# Substitutions in a nanobody against a receptor binding protein

Target, receptor binding protein: MRKNGWAFLELSWKSSASGSWESGNIGTIPVGYRPARNLRFQPIVQNAINHKWVKVDADGTLSYSNAGGAQDNSAFALYASWPLP

Starting nanobody, numbered sequentially along the chain: QVQLQESGGGLVQAGGSLRLSCTVSGRTSGIIRMGWFRQAAGKGREFVAAMKWNGDDTYHTDSVKGRFTISKDSAKNTMYLQMNSLKPEDTAVYYCAHILWFLRNGGYYEADNWGQGTQVTVSS

Predicted structure:
Amino acid sequence: MRKNGWAFLELSWKSSASGSWESGNIGTIPVGYRPARNLRFQPIVQNAINHKWVKVDADGTLSYSNAGGAQDNSAFALYASWPLP
Amino acid sequence: QVQLQESGGGLVQAGGSLRLSCTVSGRTSGIIRMGWFRQAAGKGREFVAAMKWNGDDTYHTDSVKGRFTISKDSAKNTMYLQMNSLKPEDTAVYYCAHILWFLRNGGYYEADNWGQGTQVTVSS
């Protein structure tokens, strides 16, 4: 049982999805480190016109999504943290 | 895309030393952390050491702590693993990889862009 803690994620990912509104799975956050609710983060994207977001879900799913507009398989990076329940 | 190539493996007697190199090429601007992994015959791949690509943060597993040192030469885009006081149980194929994500306080890693591997054999 974890109390009074935080999870600290460091992520570097290269998109395999190149189209608008497409998404991709990154991995699974282990039990004990999952957030209490679904979270969304804005990463730093190597091609600045490629807006993307990173999803960290309460069920442990770690994924990303492209936004609309011009997209490619640009790399992106994120530092994120969240409180543990 | 990031491409990784290991070199520097070989046969060495117990107590000896080797230095492994991992040359990093391609698009490196998104790299946060790189790592060394190893796989002994008939076993799964295990984590050995990691370092922050642009910084001083390093981490080594307990089994190699004090004996192995991860480092980088930024001018050459090359990561190193200095392995001292080698033991027969260190015998494995060693891989470098780009660490895609990890939980700093949880010890979990995902990695990709694995190199081809370099064999390290430590004889008694």

All structures and changes in binding described here are computed, not measured.

## The target strand around Glu10 and Ser12

The first mutant has tryptophan in place of Arg33, a CDR1 residue that forms a salt bridge with target Glu10. It is predicted to bind about as tightly as the starting design, which remains the current lead. Tryptophan lies against Glu10 and hydrogen-bonds to it, perhaps compensating for the lost charge pair.

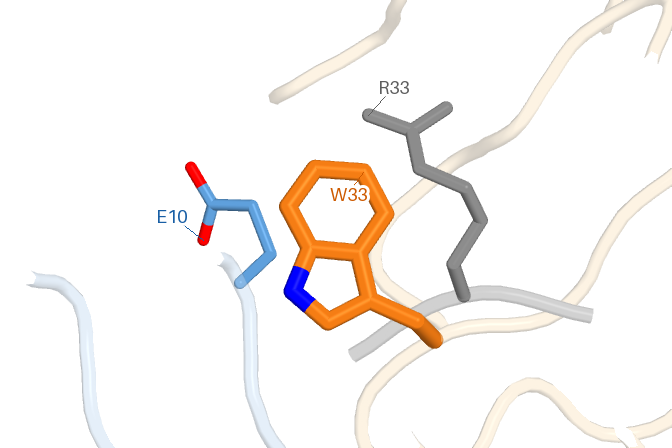
Tryptophan (orange) in place of Arg33 (gray), beside target Glu10 (blue). These views use one predicted model apiece and draw its polar contacts as dashes; only those that persist from model to model count as bonds in the text.

Next comes histidine in place of Leu100 in CDR3, where leucine touches target Trp13 and makes a backbone hydrogen bond with target Ser12. Predicted binding is essentially unchanged, and the substitution is dropped. Histidine keeps both contacts, as a bond between backbones needs no particular side chain.

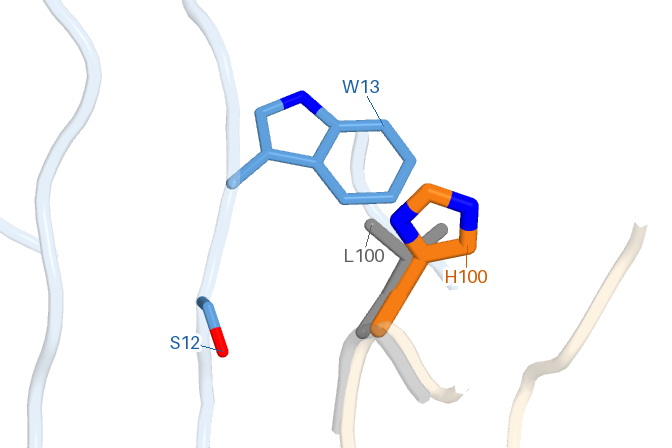
Histidine in place of Leu100, with target Ser12 and Trp13.

One mutant pairs phenylalanine in place of Gly30 with isoleucine in place of Trp101. The CDR1 glycine has no steady contact, while the tryptophan meets target Leu9, Leu11, Ile26, Ile29 and Leu62. The pair is predicted to bind far more tightly and becomes the current lead.

Phe30 covers target Ile44, Val45, Gln46, Phe76 and Ala77, and its backbone bonds to target Ser12. The smaller Ile101 touches target Trp13 and Ile26. Burying a new, largely nonpolar patch could explain the gain, though neither substitution is tested alone.

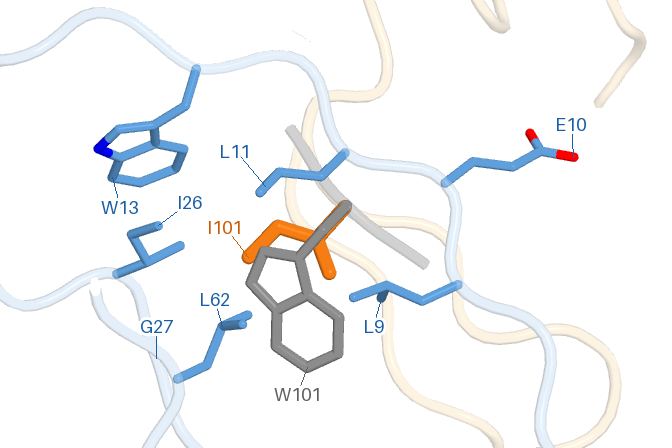
Isoleucine in place of Trp101, among target Leu9, Leu11, Trp13, Ile26 and Leu62.

## CDR3 and its neighbouring loops

Serine goes in place of Arg104, which in the current lead makes only a backbone hydrogen bond with target Phe8. This mutant is predicted to bind more tightly and is carried forward. Serine keeps that bond, adds another to the Phe8 backbone and touches target Tyr33. Binder Leu103 also gains target Ile29 and Trp82 while leaving Pro30. A short hydroxyl side chain seems well placed to reach the strand's edge.

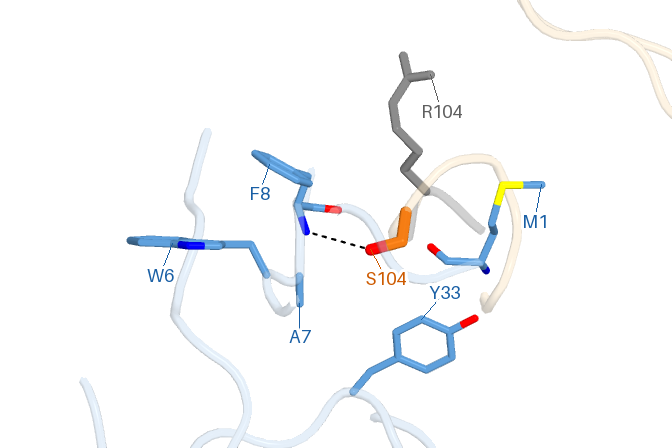
Serine in place of Arg104, near target Phe8 and Tyr33.

The next mutant combines histidine in place of Phe102 with glutamate in place of Asn105. The phenylalanine rests against target Glu10 and pairs with its backbone; the asparagine only grazes target Met1. Predicted binding is much weaker, so the current lead stands.

His102 keeps the backbone pairing but trades ring packing for a hydrogen bond to Glu10. The Glu105 backbone bonds to target Tyr33, and binder Tyr108 loses target Thr28. The new polar groups may cost more to strip of water than their bonds repay.

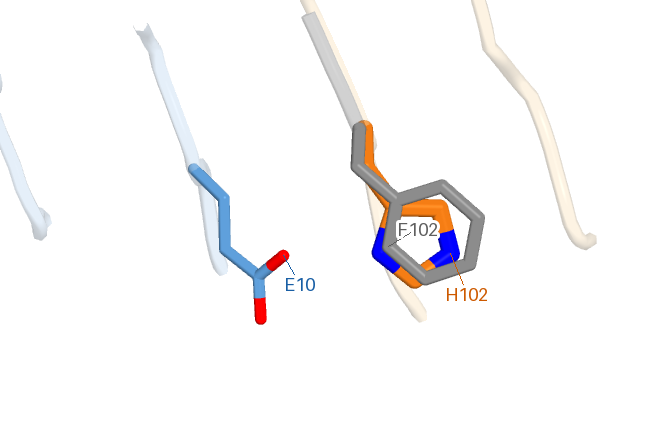
Histidine in place of Phe102, beside target Glu10.

In CDR1, tyrosine in place of Ile32 comes with histidine in place of Arg33. The isoleucine sits against target Glu10, Ala77 and Tyr79, and the arginine holds its salt bridge. This mutant is predicted to bind far more weakly and is discarded. No reliable bound arrangement emerges, so there are no new contacts to interpret. Tyrosine may be too bulky here, but that is conjecture.

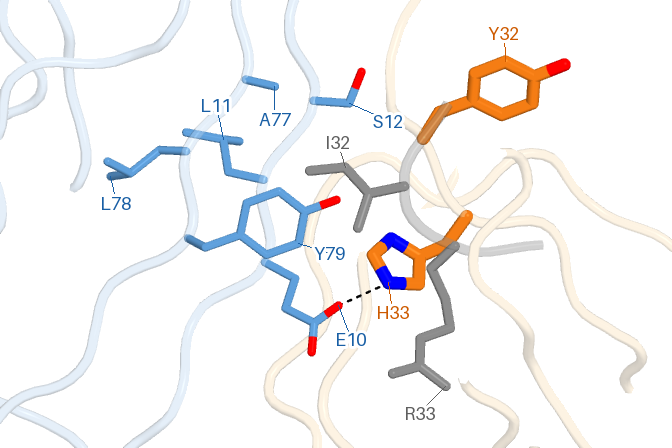
Tyrosine in place of Ile32 and histidine in place of Arg33, near target Glu10, Ala77 and Tyr79.

Another mutant has phenylalanine in place of Leu100 and tryptophan in place of Phe102. The old side chains touch target Trp13 and Glu10, respectively. Tighter binding is predicted, making this the current lead.

Both backbone bonds survive, Phe100 reaches target Ile26 as well as Trp13, and Trp102 lies against Glu10. Between them, binder Ile101 shifts from those Trp13 and Ile26 contacts to target Leu62. The larger rings plausibly cover more surface without disturbing the strand pairing.

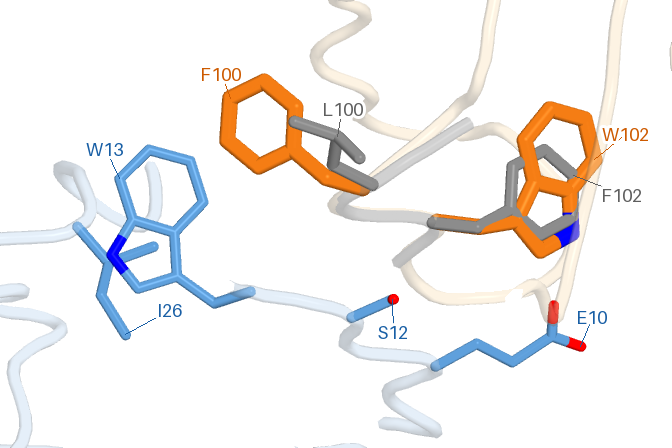
Phenylalanine in place of Leu100 and tryptophan in place of Phe102, with target Glu10, Ser12, Trp13 and Ile26.

Leucine returns in place of Phe100, alongside arginine in place of Tyr108. The phenylalanine spans target Trp13 and Ile26, and the tyrosine touches target Pro30. The mutant is predicted to bind more weakly and is not kept.

Leu100 no longer reaches Ile26, and binder Ile101 moves back from target Leu62 to Trp13 and Ile26. Arg108 still meets Pro30 and bonds to the backbone of target Thr28. The loss of either aromatic ring could be responsible.

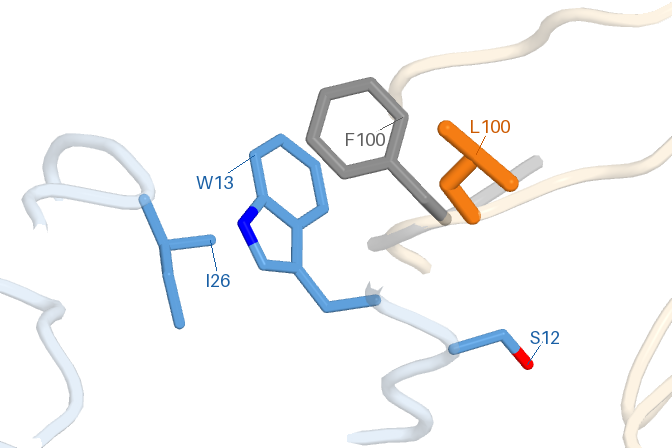
Leucine in place of Phe100, with target Ser12, Trp13 and Ile26.

Tryptophan in place of Leu103 is paired with alanine in place of Ser104. The leucine nestles among target Leu9, Tyr33 and Trp82, while the serine bonds to target Phe8 and touches Tyr33. Predicted binding weakens sharply, and the current lead is retained.

Trp103 adds target Ile29 and Pro30 to the leucine's contacts, and Ala104 keeps the backbone pairing but loses serine's extra bond. The large ring may strain the fit, the hydroxyl may be missed, or both. Touching more residues does not guarantee a better design.

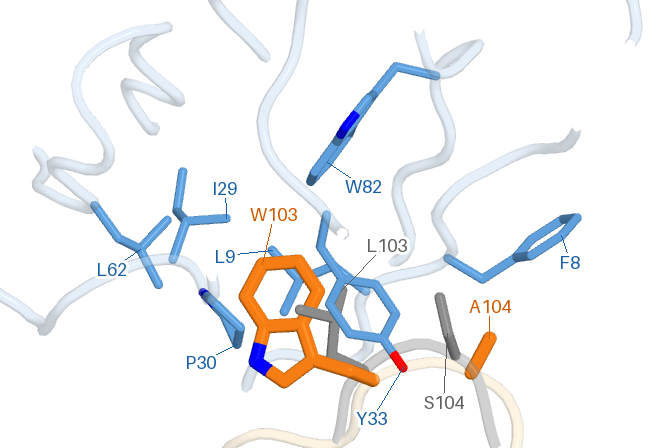
Tryptophan in place of Leu103 and alanine in place of Ser104, near target Phe8, Leu9, Tyr33 and Trp82.

## The binder positions flanking the paired strand

Leucine in place of Phe30 comes with tyrosine in place of Arg33. The phenylalanine covers target residues 44–46 and 75–77, and the arginine pairs with target Glu10. This mutant is predicted to bind more weakly and is set aside.

Leu30 loses target Ile44 and Val45, while Tyr33 on the binder touches and hydrogen-bonds to Glu10. Since tryptophan is tolerated at 33 with similar contacts, the smaller side chain at 30 is the likelier cause, though it is not isolated.

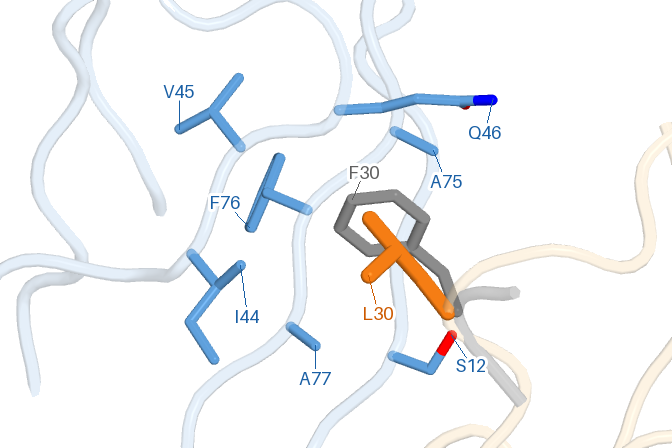
Leucine in place of Phe30, with target Ile44, Val45, Gln46 and Phe76.

Asparagine in place of Arg33 is tried with leucine in place of Ser104, altering the partners of target Glu10 and Phe8. Predicted binding hardly moves, so the current lead stays. Asn33 hydrogen-bonds to Glu10. Leu104 keeps the backbone pairing and touches target Ala7 and Tyr33, perhaps making up for serine's extra bond. Neither arginine's charge nor serine's hydroxyl appears indispensable.

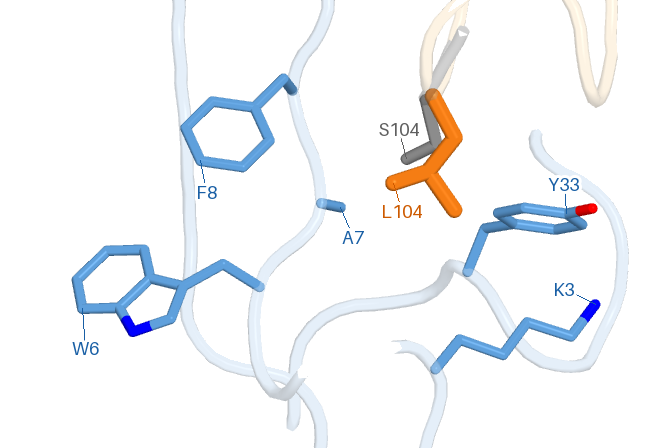
Leucine in place of Ser104, near target Ala7, Phe8 and Tyr33.

The following mutant has glycine in place of Arg33, the partner of target Glu10, and asparagine in place of Phe100, the ring against target Trp13 and Ile26. It is predicted to bind much more weakly and is dropped.

Gly33 makes no lasting contact, and binder Trp102 loses its packing against Glu10. Asn100 adds a bond to the backbone of target Ser12 but leaves Trp13 and Ile26. That bond is probably poor compensation for the lost packing and salt bridge.

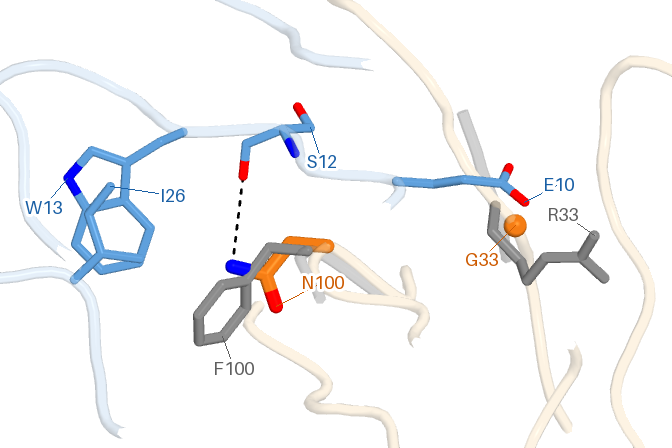
Asparagine in place of Phe100 and glycine in place of Arg33, with target Glu10, Ser12, Trp13 and Ile26.

Further along CDR3, glutamine in place of Gly107 accompanies aspartate in place of Tyr108. The glycine brushes target Tyr33, and the tyrosine meets target Pro30. Weaker binding is predicted, and neither substitution is kept.

Gln107 touches and hydrogen-bonds to Tyr33, while Asp108 stays against Pro30. The contacts do not explain the decline, though a carboxylate may suit proline less well than an aromatic ring does.

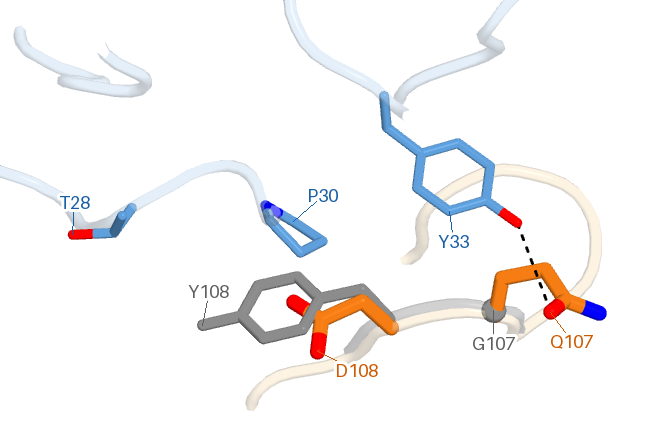
Aspartate in place of Tyr108 and glutamine in place of Gly107, near target Thr28, Pro30 and Tyr33.

## CDR1 and the surrounding surface

Glycine in place of Ser29 comes with tryptophan in place of Phe30. The serine has no steady contact, while the phenylalanine occupies the patch around target Val45 and Phe76. The mutant is predicted to bind more tightly and takes over as the current lead.

Trp30 settles against target Ser12, Trp13, Lys14 and Ala75, giving up most of the old patch and the backbone bond to Ser12. Gly29 skims target Gln46, and binder His98 gains contact with Ser12. Glycine's flexibility may help the larger ring reach this different site.

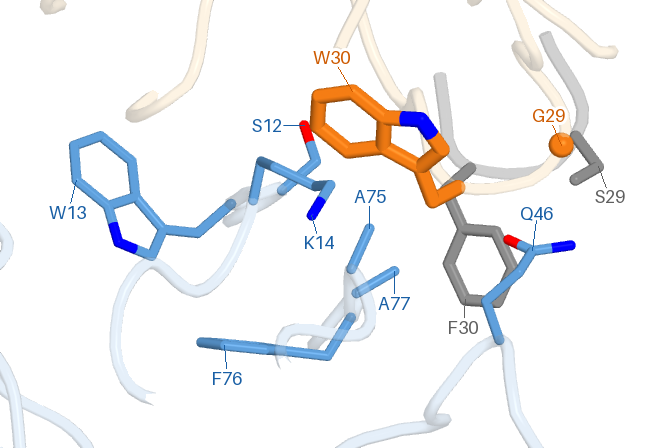
Tryptophan in place of Phe30 and glycine in place of Ser29, near target Ser12, Trp13, Lys14, Gln46 and Ala75.

Phenylalanine goes back in place of Trp30, together with tyrosine in place of Lys52 in CDR2. The tryptophan lies along target residues 12–14, and the lysine makes only slight contact with target Glu10 and Tyr79. Predicted binding is weaker, so the current lead holds.

Phe30 returns to its earlier patch even with Gly29 present, and Tyr52 rests against Tyr79. This fits a preference for tryptophan at 30, although removing a positive charge near Glu10 could also matter.

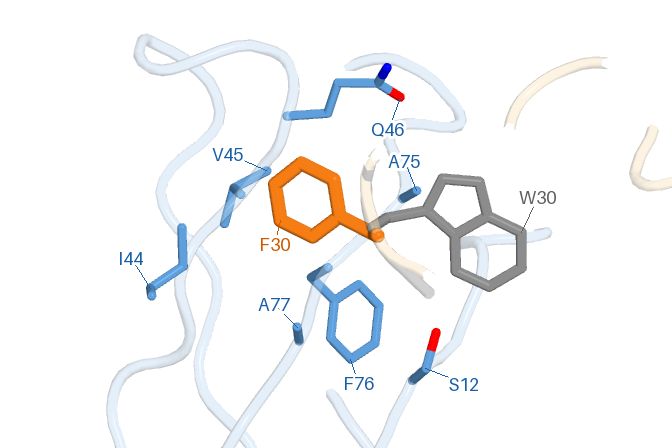
Phenylalanine in place of Trp30, with target Ser12, Ile44, Val45, Gln46 and Phe76.

Methionine in place of Arg33 is combined with arginine in place of Tyr108, changing the contacts with target Glu10 and Pro30. This mutant is predicted to bind far more weakly and is discarded.

Met33 scarcely reaches Glu10, Arg108 touches target Pro30 and Tyr33, and binder Leu103 loses target Trp82. Methionine cannot supply the polar bond that tolerated residues at 33 make, which may contribute. However, Arg108 also appears in an earlier mutant with weaker predicted binding.

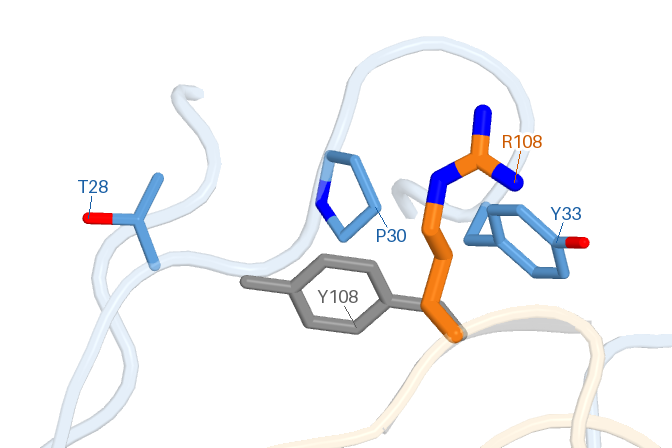
Arginine in place of Tyr108, near target Thr28, Pro30 and Tyr33.

## What the target wants from a binder

The best design carries Gly29, Trp30, Phe100, Ile101, Trp102 and Ser104. It is predicted to bind far more tightly than the starting nanobody, with a confidently modelled interface.

Its sequence: QVQLQESGGGLVQAGGSLRLSCTVSGRTGWIIRMGWFRQAAGKGREFVAAMKWNGDDTYHTDSVKGRFTISKDSAKNTMYLQMNSLKPEDTAVYYCAHIFIWLSNGGYYEADNWGQGTQVTVSS

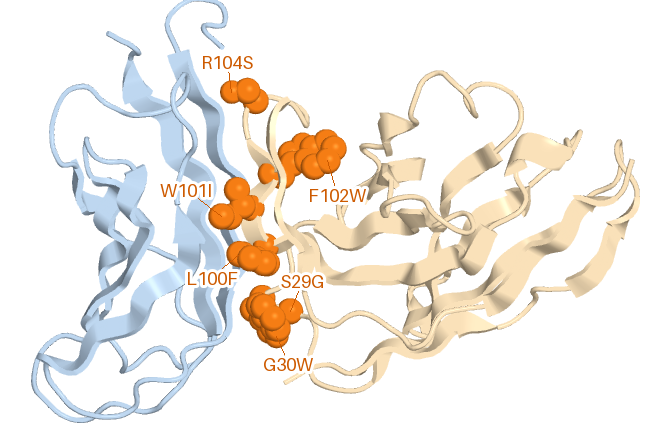
The final complex, with the target pale blue, the binder pale orange and side chains that differ from the start as orange spheres.

The predictions favor a CDR3 whose backbone at 100, 102 and 104 pairs with target Ser12, Glu10 and Phe8. Along it, they favor aromatic rings at 100 and 102 and medium-sized nonpolar residues at 101 and 103, facing target Leu62 and the Leu9–Trp82 patch. Serine suits 104, where leucine also seems tolerated, and tyrosine suits 108 beside target Pro30.

In CDR1, they favor a large aromatic at 30, especially tryptophan following Gly29. Ile32 is worth keeping against target Ala77 and Tyr79, as is a side chain at 33 that can form a salt bridge or hydrogen bond with target Glu10.

They disfavor small polar replacements for the rings at 100 and 102, extra bulk at 32 or 103, a charge at 108, and glycine or methionine at 33. These cautions come from paired substitutions, so the share due to each remains uncertain.